Researcher: A tryptophan, in the company of several tyrosines, marks this site on a DUF1801 domain-containing protein from Flavobacteriaceae. The binder is a 67-residue minibinder with two helices.

The target sequence is MVNHQSKIYEQLLKISDEQKQQDCFTLLDLMAEITGEEPKLWHGQMIGFGSYSYKYNSGREGEWFLTGFCPRKNNLVIYIVAGFKAYDEILADFGVYKTGSSCLYINALKDIKMDKLKLLIEKSVQHMRTKYNIKV

The starting binder is QSEELEEARESLLEMKEFVDELKAEYREVMEAAEKGEPSEQLEEVLRRLADMINNYNEMKEEYRELQ

Predicted starting complex, target first:
Amino acid sequence: MVNHQSKIYEQLLKISDEQKQQDCFTLLDLMAEITGEEPKLWHGQMIGFGSYSYKYNSGREGEWFLTGFCPRKNNLVIYIVAGFKAYDEILADFGVYKTGSSCLYINALKDIKMDKLKLLIEKSVQHMRTKYNIKV
Amino acid sequence: QSEELEEARESLLEMKEFVDELKAEYREVMEAAEKGEPSEQLEEVLRRLADMINNYNEMKEEYRELQ
């Protein structure tokens, strides 16, 4: 068995910025609580929770996590896999952030509303579980 | 440091391989759409590819700054 949790803890403990390190452990606990899944390291850097599988018409298969995060040099990335189209109300008055297509970029958790972050992650995970018929 | 630089290089190479896989998925999804058989995953593939390309480009810059 690969010990993802041990490797993840080692990586997070190496973060020299004390606030960023604490934020990462906060995200680790939050996402485990929301998903009921243990964290796994994806592609060497992304800390992902849960997974779903998909199949193309050709028979090609793929896999992705339900949610996750990645500490970066200058920010934190939070993966909202369902995207942002359905969540405008949650993102109103959310705090200081930027979005990509499914990435939420923040500097620190203190800059956003944690209750809204929790709701955003919950809704995205629920959407993906429903779409791929994943039972909890 | 040398160990930090090596870990960053390995992560960068792994992300590059993943982006290349996502580009292959993108081509497959777009080919199916052109044949009138759009994939349920079309929007997800596009989002994932766009975000991971951006992530990879940022990782390249961070790696350059370590050198």

Modeller: All structures and binding effects here are computed estimates, untested by experiment. Each round mutates the current lead, the best binder so far, and is judged against it.

Researcher: Does glutamine in place of Glu65 favour or disfavour binding?

Modeller: It is predicted to do neither. Near the end of the second helix, a salt bridge to target Lys73 becomes a hydrogen bond, so the charge seems dispensable. The starting design stays.

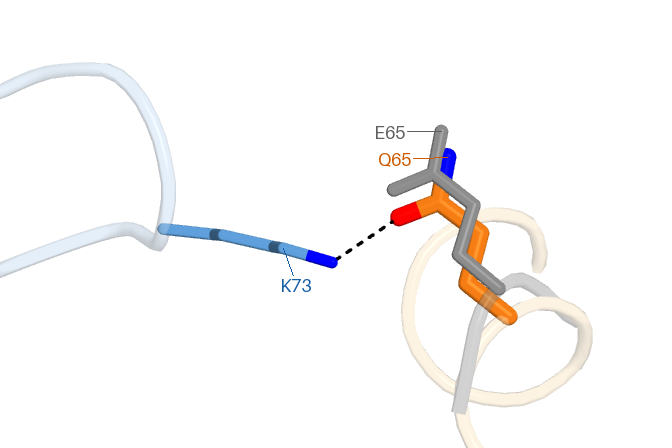
Glutamine in place of Glu65 by Lys73, with the old side chain gray, the new orange and the target blue. In every panel, a dashed line is a polar contact in that particular model; a bond that most other predictions lack is treated as absent in the text.

Researcher: Do serine in place of Glu44 and arginine in place of Glu58 strengthen binding?

Modeller: No, predicted binding gets much weaker. Both second-helix glutamates lose salt bridges, to target Lys131 and Arg72 respectively. Serine only grazes target Tyr132, formerly a hydrogen-bond partner, and the arginine faces a like charge. Either could be responsible.

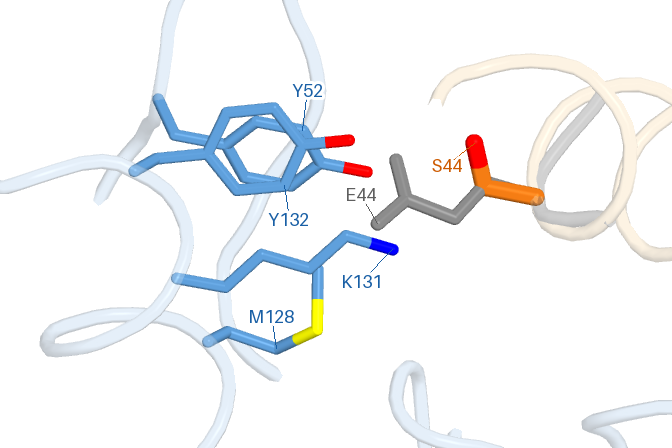
Serine in place of Glu44, with target Met128, Lys131 and Tyr132.

Researcher: Is binding lost with arginine in place of Ser11 and aspartate in place of Glu28?

Modeller: Yes, modelled binding declines. On the first helix, arginine settles against target Gly44. Aspartate keeps a hydrogen bond to target Ser58 and pairs with Arg60, but no longer lies against Tyr56. That lost reach may matter, though neither mutation is isolated.

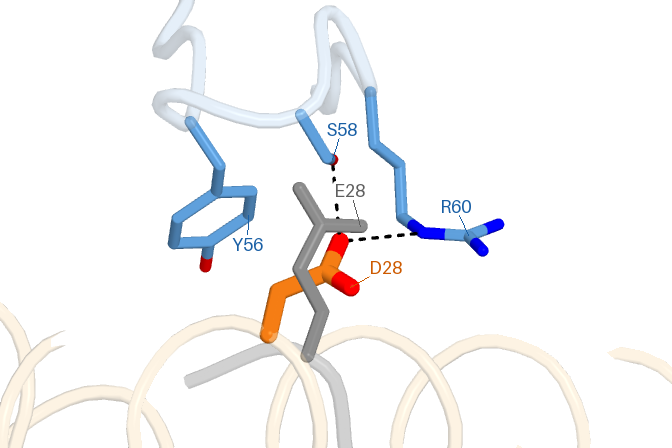
Aspartate in place of Glu28, with target Tyr56, Ser58 and Arg60.

Researcher: Tell me if lysine in place of Glu14, with valine in place of Arg48, compromises binding.

Modeller: Yes, severely in the prediction, which finds no reliable docking arrangement. Glu14 normally meets target His43 and the Gly44 backbone, while Arg48 hydrogen-bonds to target Tyr54 and rests on Trp64. Short, nonpolar valine is an unlikely substitute, but the charge reversal could also contribute.

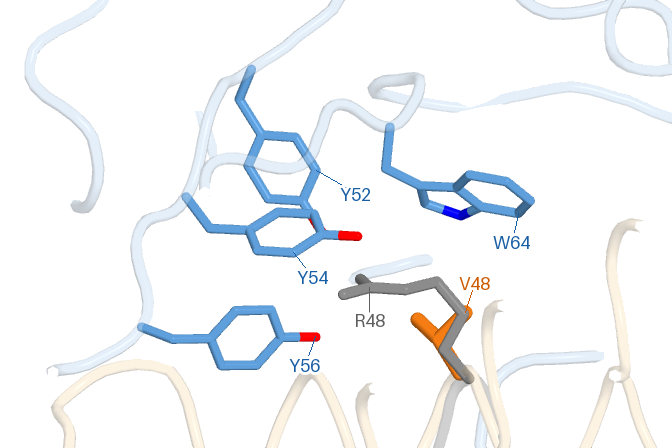
Valine in place of Arg48, with target Tyr52, Tyr54 and Trp64.

Researcher: Comment on how glutamine in place of Glu28 affects binding.

Modeller: It disfavours predicted binding. The hydrogen bond to target Ser58 survives, but packing against Tyr56 and Arg60 goes. A negative charge may help hold this side chain beside the arginine.

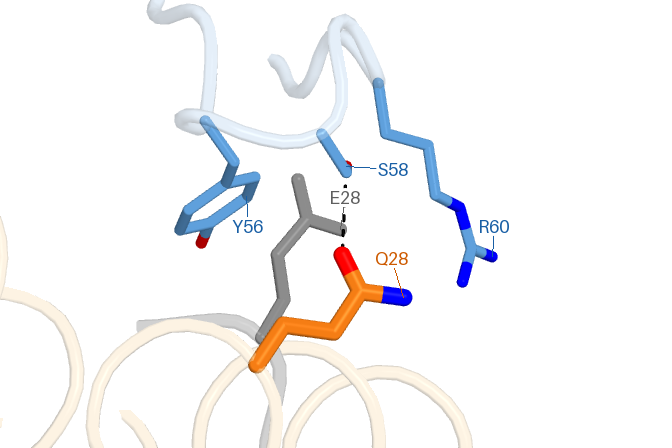
Glutamine in place of Glu28, with target Tyr56, Ser58 and Arg60.

Researcher: Does asparagine in place of Asp51 strengthen binding?

Modeller: No, computed binding gets far weaker. From the second helix, Asp51 hydrogen-bonds to the backbone of target Ser101, Ser102 and Cys103. Asparagine keeps a bond to Ser102 but loses that backbone network. A carboxylate accepts hydrogen bonds through both oxygens, which probably suits these backbone NH groups.

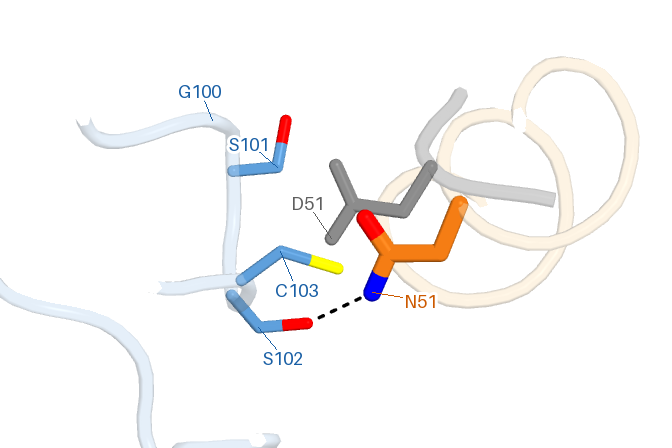
Asparagine in place of Asp51, with target Ser101, Ser102 and Cys103.

Researcher: Is binding lost with isoleucine in place of Phe18?

Modeller: Yes, it is expected to decline. Both residues sit against target His43 and Trp64, so their partners don't explain it. A flat ring may fit those aromatics better than a branched chain does.

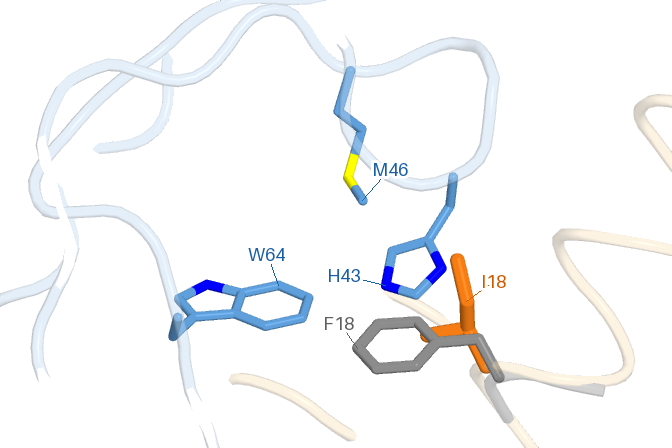
Isoleucine in place of Phe18, with target His43, Met46 and Trp64.

Researcher: Tell me if phenylalanine in place of Met15 compromises binding.

Modeller: It doesn't; it strengthens predicted binding. Methionine on the first helix rests only on target Gln45, whereas the ring also reaches His43 and Met46, probably covering the patch more fully. Phe15 enters the current lead.

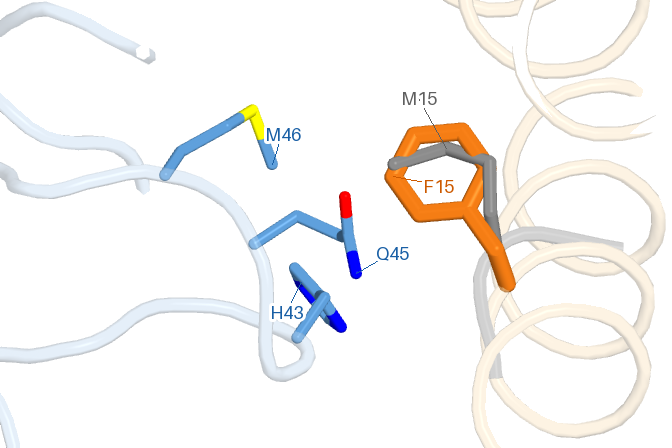
Phenylalanine in place of Met15, with target His43, Gln45 and Met46.

Researcher: Does methionine in place of Glu62 favour or disfavour binding?

Modeller: It strongly disfavours modelled binding. Glutamate forms a salt bridge with target Arg72 and hydrogen-bonds to the Lys73 backbone. Methionine finds no lasting partner, suggesting that this basic loop prefers a polar, acidic neighbour.

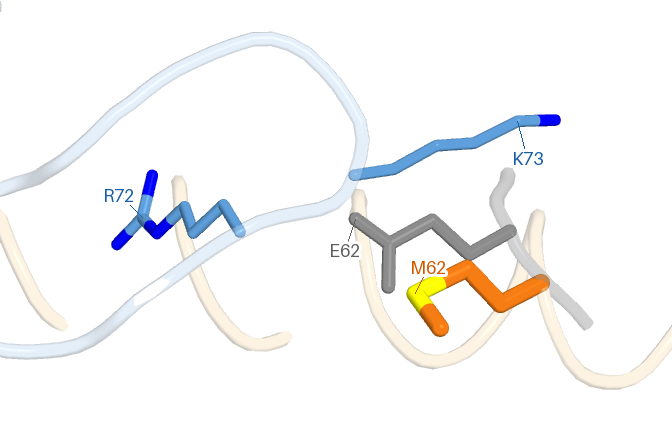
Methionine in place of Glu62, with target Arg72 and Lys73.

Researcher: Does phenylalanine in place of Val29 strengthen binding?

Modeller: No, predicted binding stays about the same. The ring adds target Tyr54 to valine's contact with Tyr56, but binder Glu28 and Ser39 lose some packing, perhaps cancelling the gain. Val29 stays.

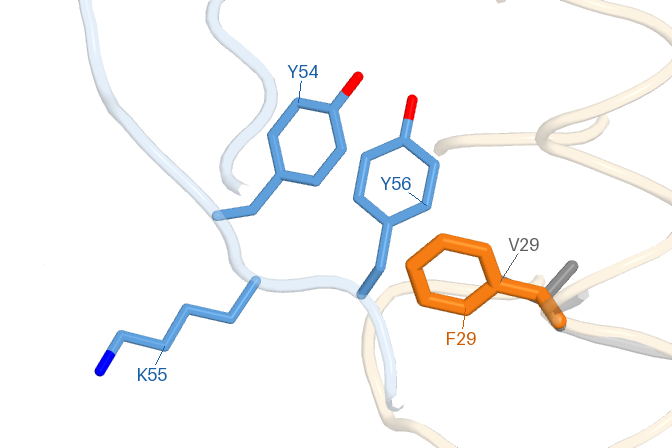
Phenylalanine in place of Val29, with target Tyr54 and Tyr56.

Researcher: Is binding lost with phenylalanine in place of Arg48 and tyrosine in place of Asp51?

Modeller: Yes, it falls sharply in the model, with no dependable placement of the binder. Arg48's hydrogen bonds to target Tyr52 and Tyr54 and Asp51's backbone network are probably hard to replace with bulky rings. Their shares can't be separated.

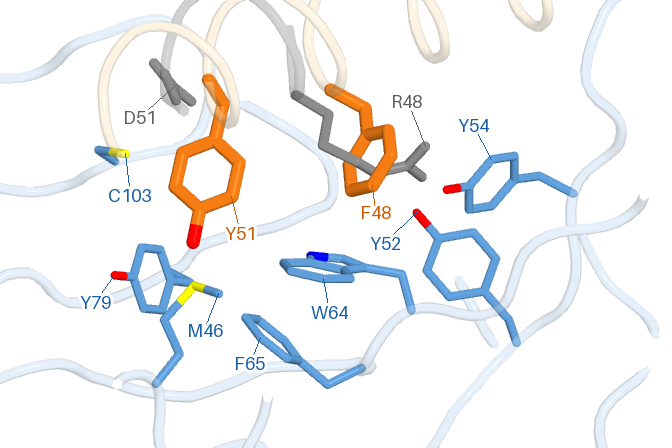
Phenylalanine in place of Arg48 and tyrosine in place of Asp51, with target Tyr52, Tyr54, Trp64 and Cys103.

Researcher: Tell me if tyrosine in place of Glu25, with glutamate in place of Asn54, compromises binding.

Modeller: Yes, predicted binding is badly compromised. Tyrosine still lies against target Tyr54 and Tyr56, but without glutamate's hydrogen bonds to them. Binder position 54 also loses its bond to target Tyr105. Either change could carry the cost.

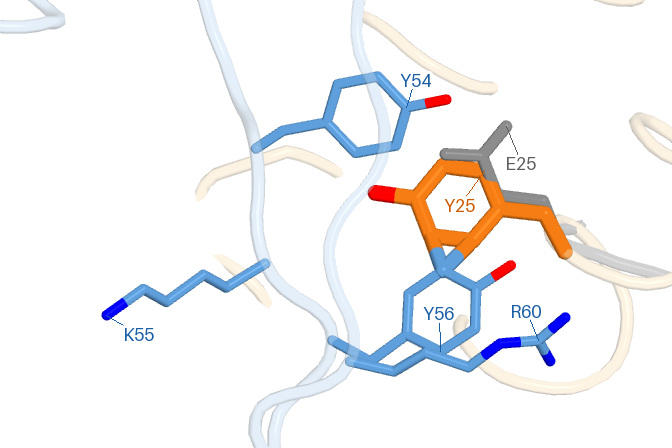
Tyrosine in place of Glu25, with target Tyr54, Tyr56 and Arg60.

Researcher: Comment on aspartate in place of Asn54 together with tyrosine in place of Asn55.

Modeller: The pair favours predicted binding. Asn55 only skims target Arg72 and Tyr79, while tyrosine hydrogen-bonds to target Gln45 and fits against Gln45, Cys70 and Arg72. Aspartate gives up the bond to target Tyr105, and binder Glu62 loses its salt bridge, so neither is indispensable. The ring is the likelier contributor, though that is unproven. Both mutations join the current lead.

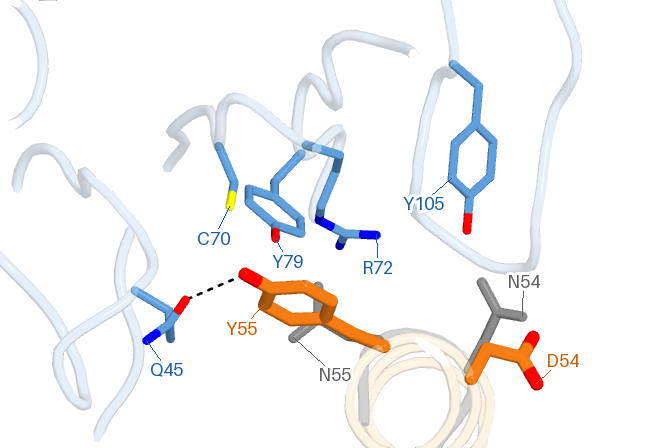
Aspartate in place of Asn54 and tyrosine in place of Asn55, with target Gln45, Cys70, Arg72 and Tyr105.

Researcher: Does phenylalanine in place of Glu58 strengthen binding?

Modeller: No, modelled binding gets much weaker. The ring contacts target Gln45, Cys70 and Arg72, but the salt bridge to Arg72 goes. The binder shifts, and its distant Glu25 loses its hydrogen bonds to the target tyrosines. The ring may be competing for space with binder Tyr55.

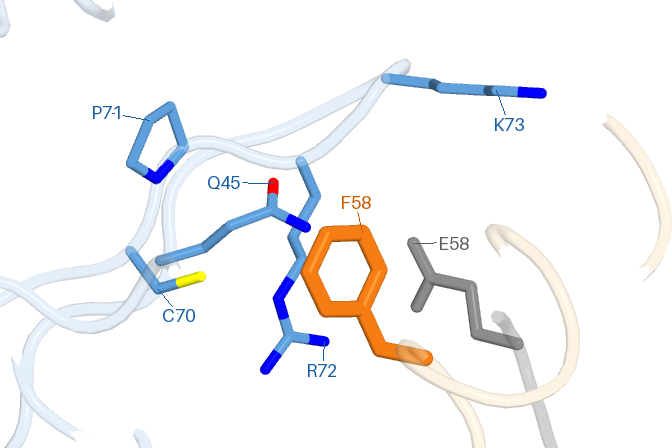
Phenylalanine in place of Glu58, with target Gln45, Cys70 and Arg72.

Researcher: Is binding lost with glutamine in place of Tyr55?

Modeller: Yes, computed binding declines. Glutamine hydrogen-bonds to target Gln45 and Arg72 but lacks the ring's packing against them and Cys70. With binder Asp54 unchanged, this supports the value of the aromatic surface.

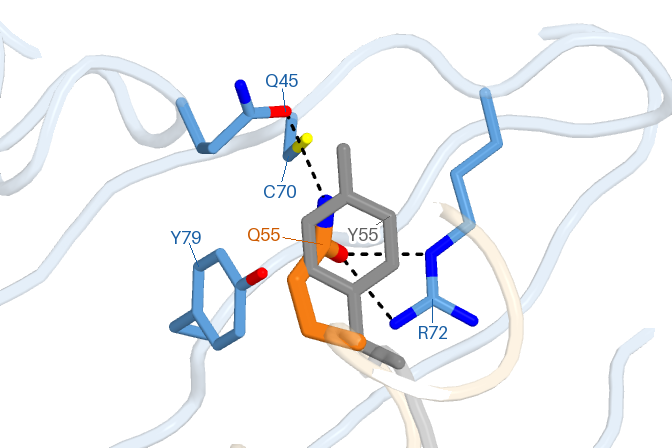
Glutamine in place of Tyr55, with target Gln45, Cys70 and Arg72.

Researcher: Tell me if aspartate in place of Glu25 compromises binding.

Modeller: No, predicted binding is essentially intact. The shorter acid loses the hydrogen bonds to target Tyr54 and Tyr56 but still touches Tyr56 and forms a salt bridge with Arg60, which may compensate. Glu25 stays.

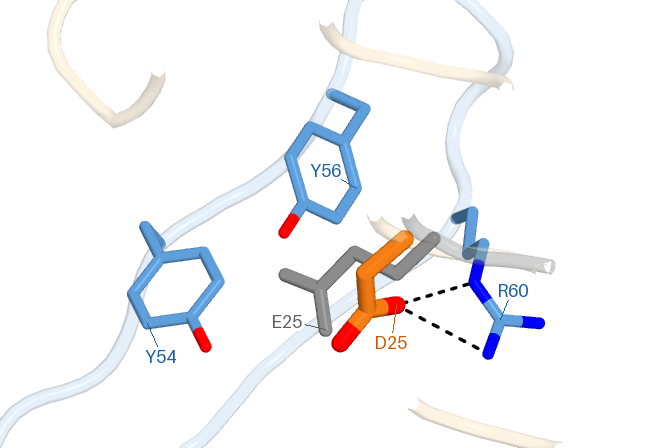
Aspartate in place of Glu25, with target Tyr54, Tyr56 and Arg60.

Researcher: Do alanine in place of Val29 and leucine in place of Glu44 favour or disfavour binding?

Modeller: They disfavour it in the model. Alanine still touches target Tyr56. Leucine nestles against target Met128, Lys131 and Tyr132, but cannot make glutamate's salt bridge to Lys131 or hydrogen bonds to Tyr52 and Tyr132. That is a plausible cause, though the smaller alanine may contribute.

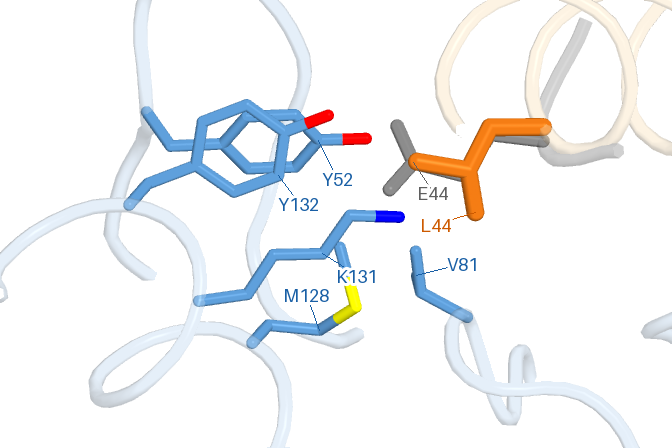
Leucine in place of Glu44, with target Tyr52, Met128, Lys131 and Tyr132.

Researcher: Does glutamate in place of Gln41 strengthen binding?

Modeller: No, predicted binding gets far weaker. Early in the second helix, glutamine lies against target Tyr54 and Tyr56 and hydrogen-bonds to Tyr132. Glutamate keeps Tyr56 but turns to the Asn57 backbone, while binder Glu25 and Glu28 lose hydrogen bonds. Another negative charge may unsettle this already acidic region.

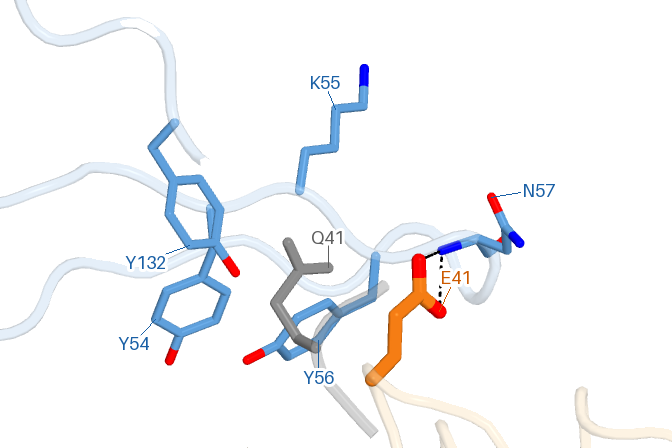
Glutamate in place of Gln41, with target Tyr54, Tyr56, Asn57 and Tyr132.

Researcher: Which design is best overall?

Modeller: The one carrying Phe15, Asp54 and Tyr55. Its predicted binding is far better than the starting design's, and its interface is modelled with confidence.

Its sequence is QSEELEEARESLLEFKEFVDELKAEYREVMEAAEKGEPSEQLEEVLRRLADMIDYYNEMKEEYRELQ

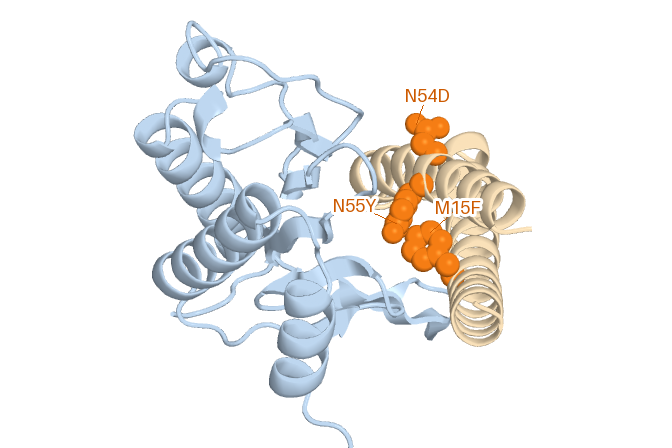
The final complex, with the target pale blue, the binder pale orange and the changed side chains as orange spheres.

Researcher: What does this target want from a binder?

Modeller: The predictions favour aromatic rings at binder positions 15, 18 and 55, covering target His43, Gln45, Trp64 and Cys70. They also favour a well-placed polar network: Asp51 against the target's Ser101 to Cys103 backbone, neutral Gln41 among its tyrosines, and glutamates at 28, 58 and 62 towards its Arg60, Arg72 and Lys73. Binder Glu44, facing Lys131, and Arg48, over Trp64, look valuable too, although they change only in paired mutations.

There is latitude for either acid at binder position 25, a larger hydrophobic residue at 29 and glutamine at 65. The predictions argue against neutralising Asp51 or Glu28, charging position 41, or putting hydrophobic side chains at 58 and 62.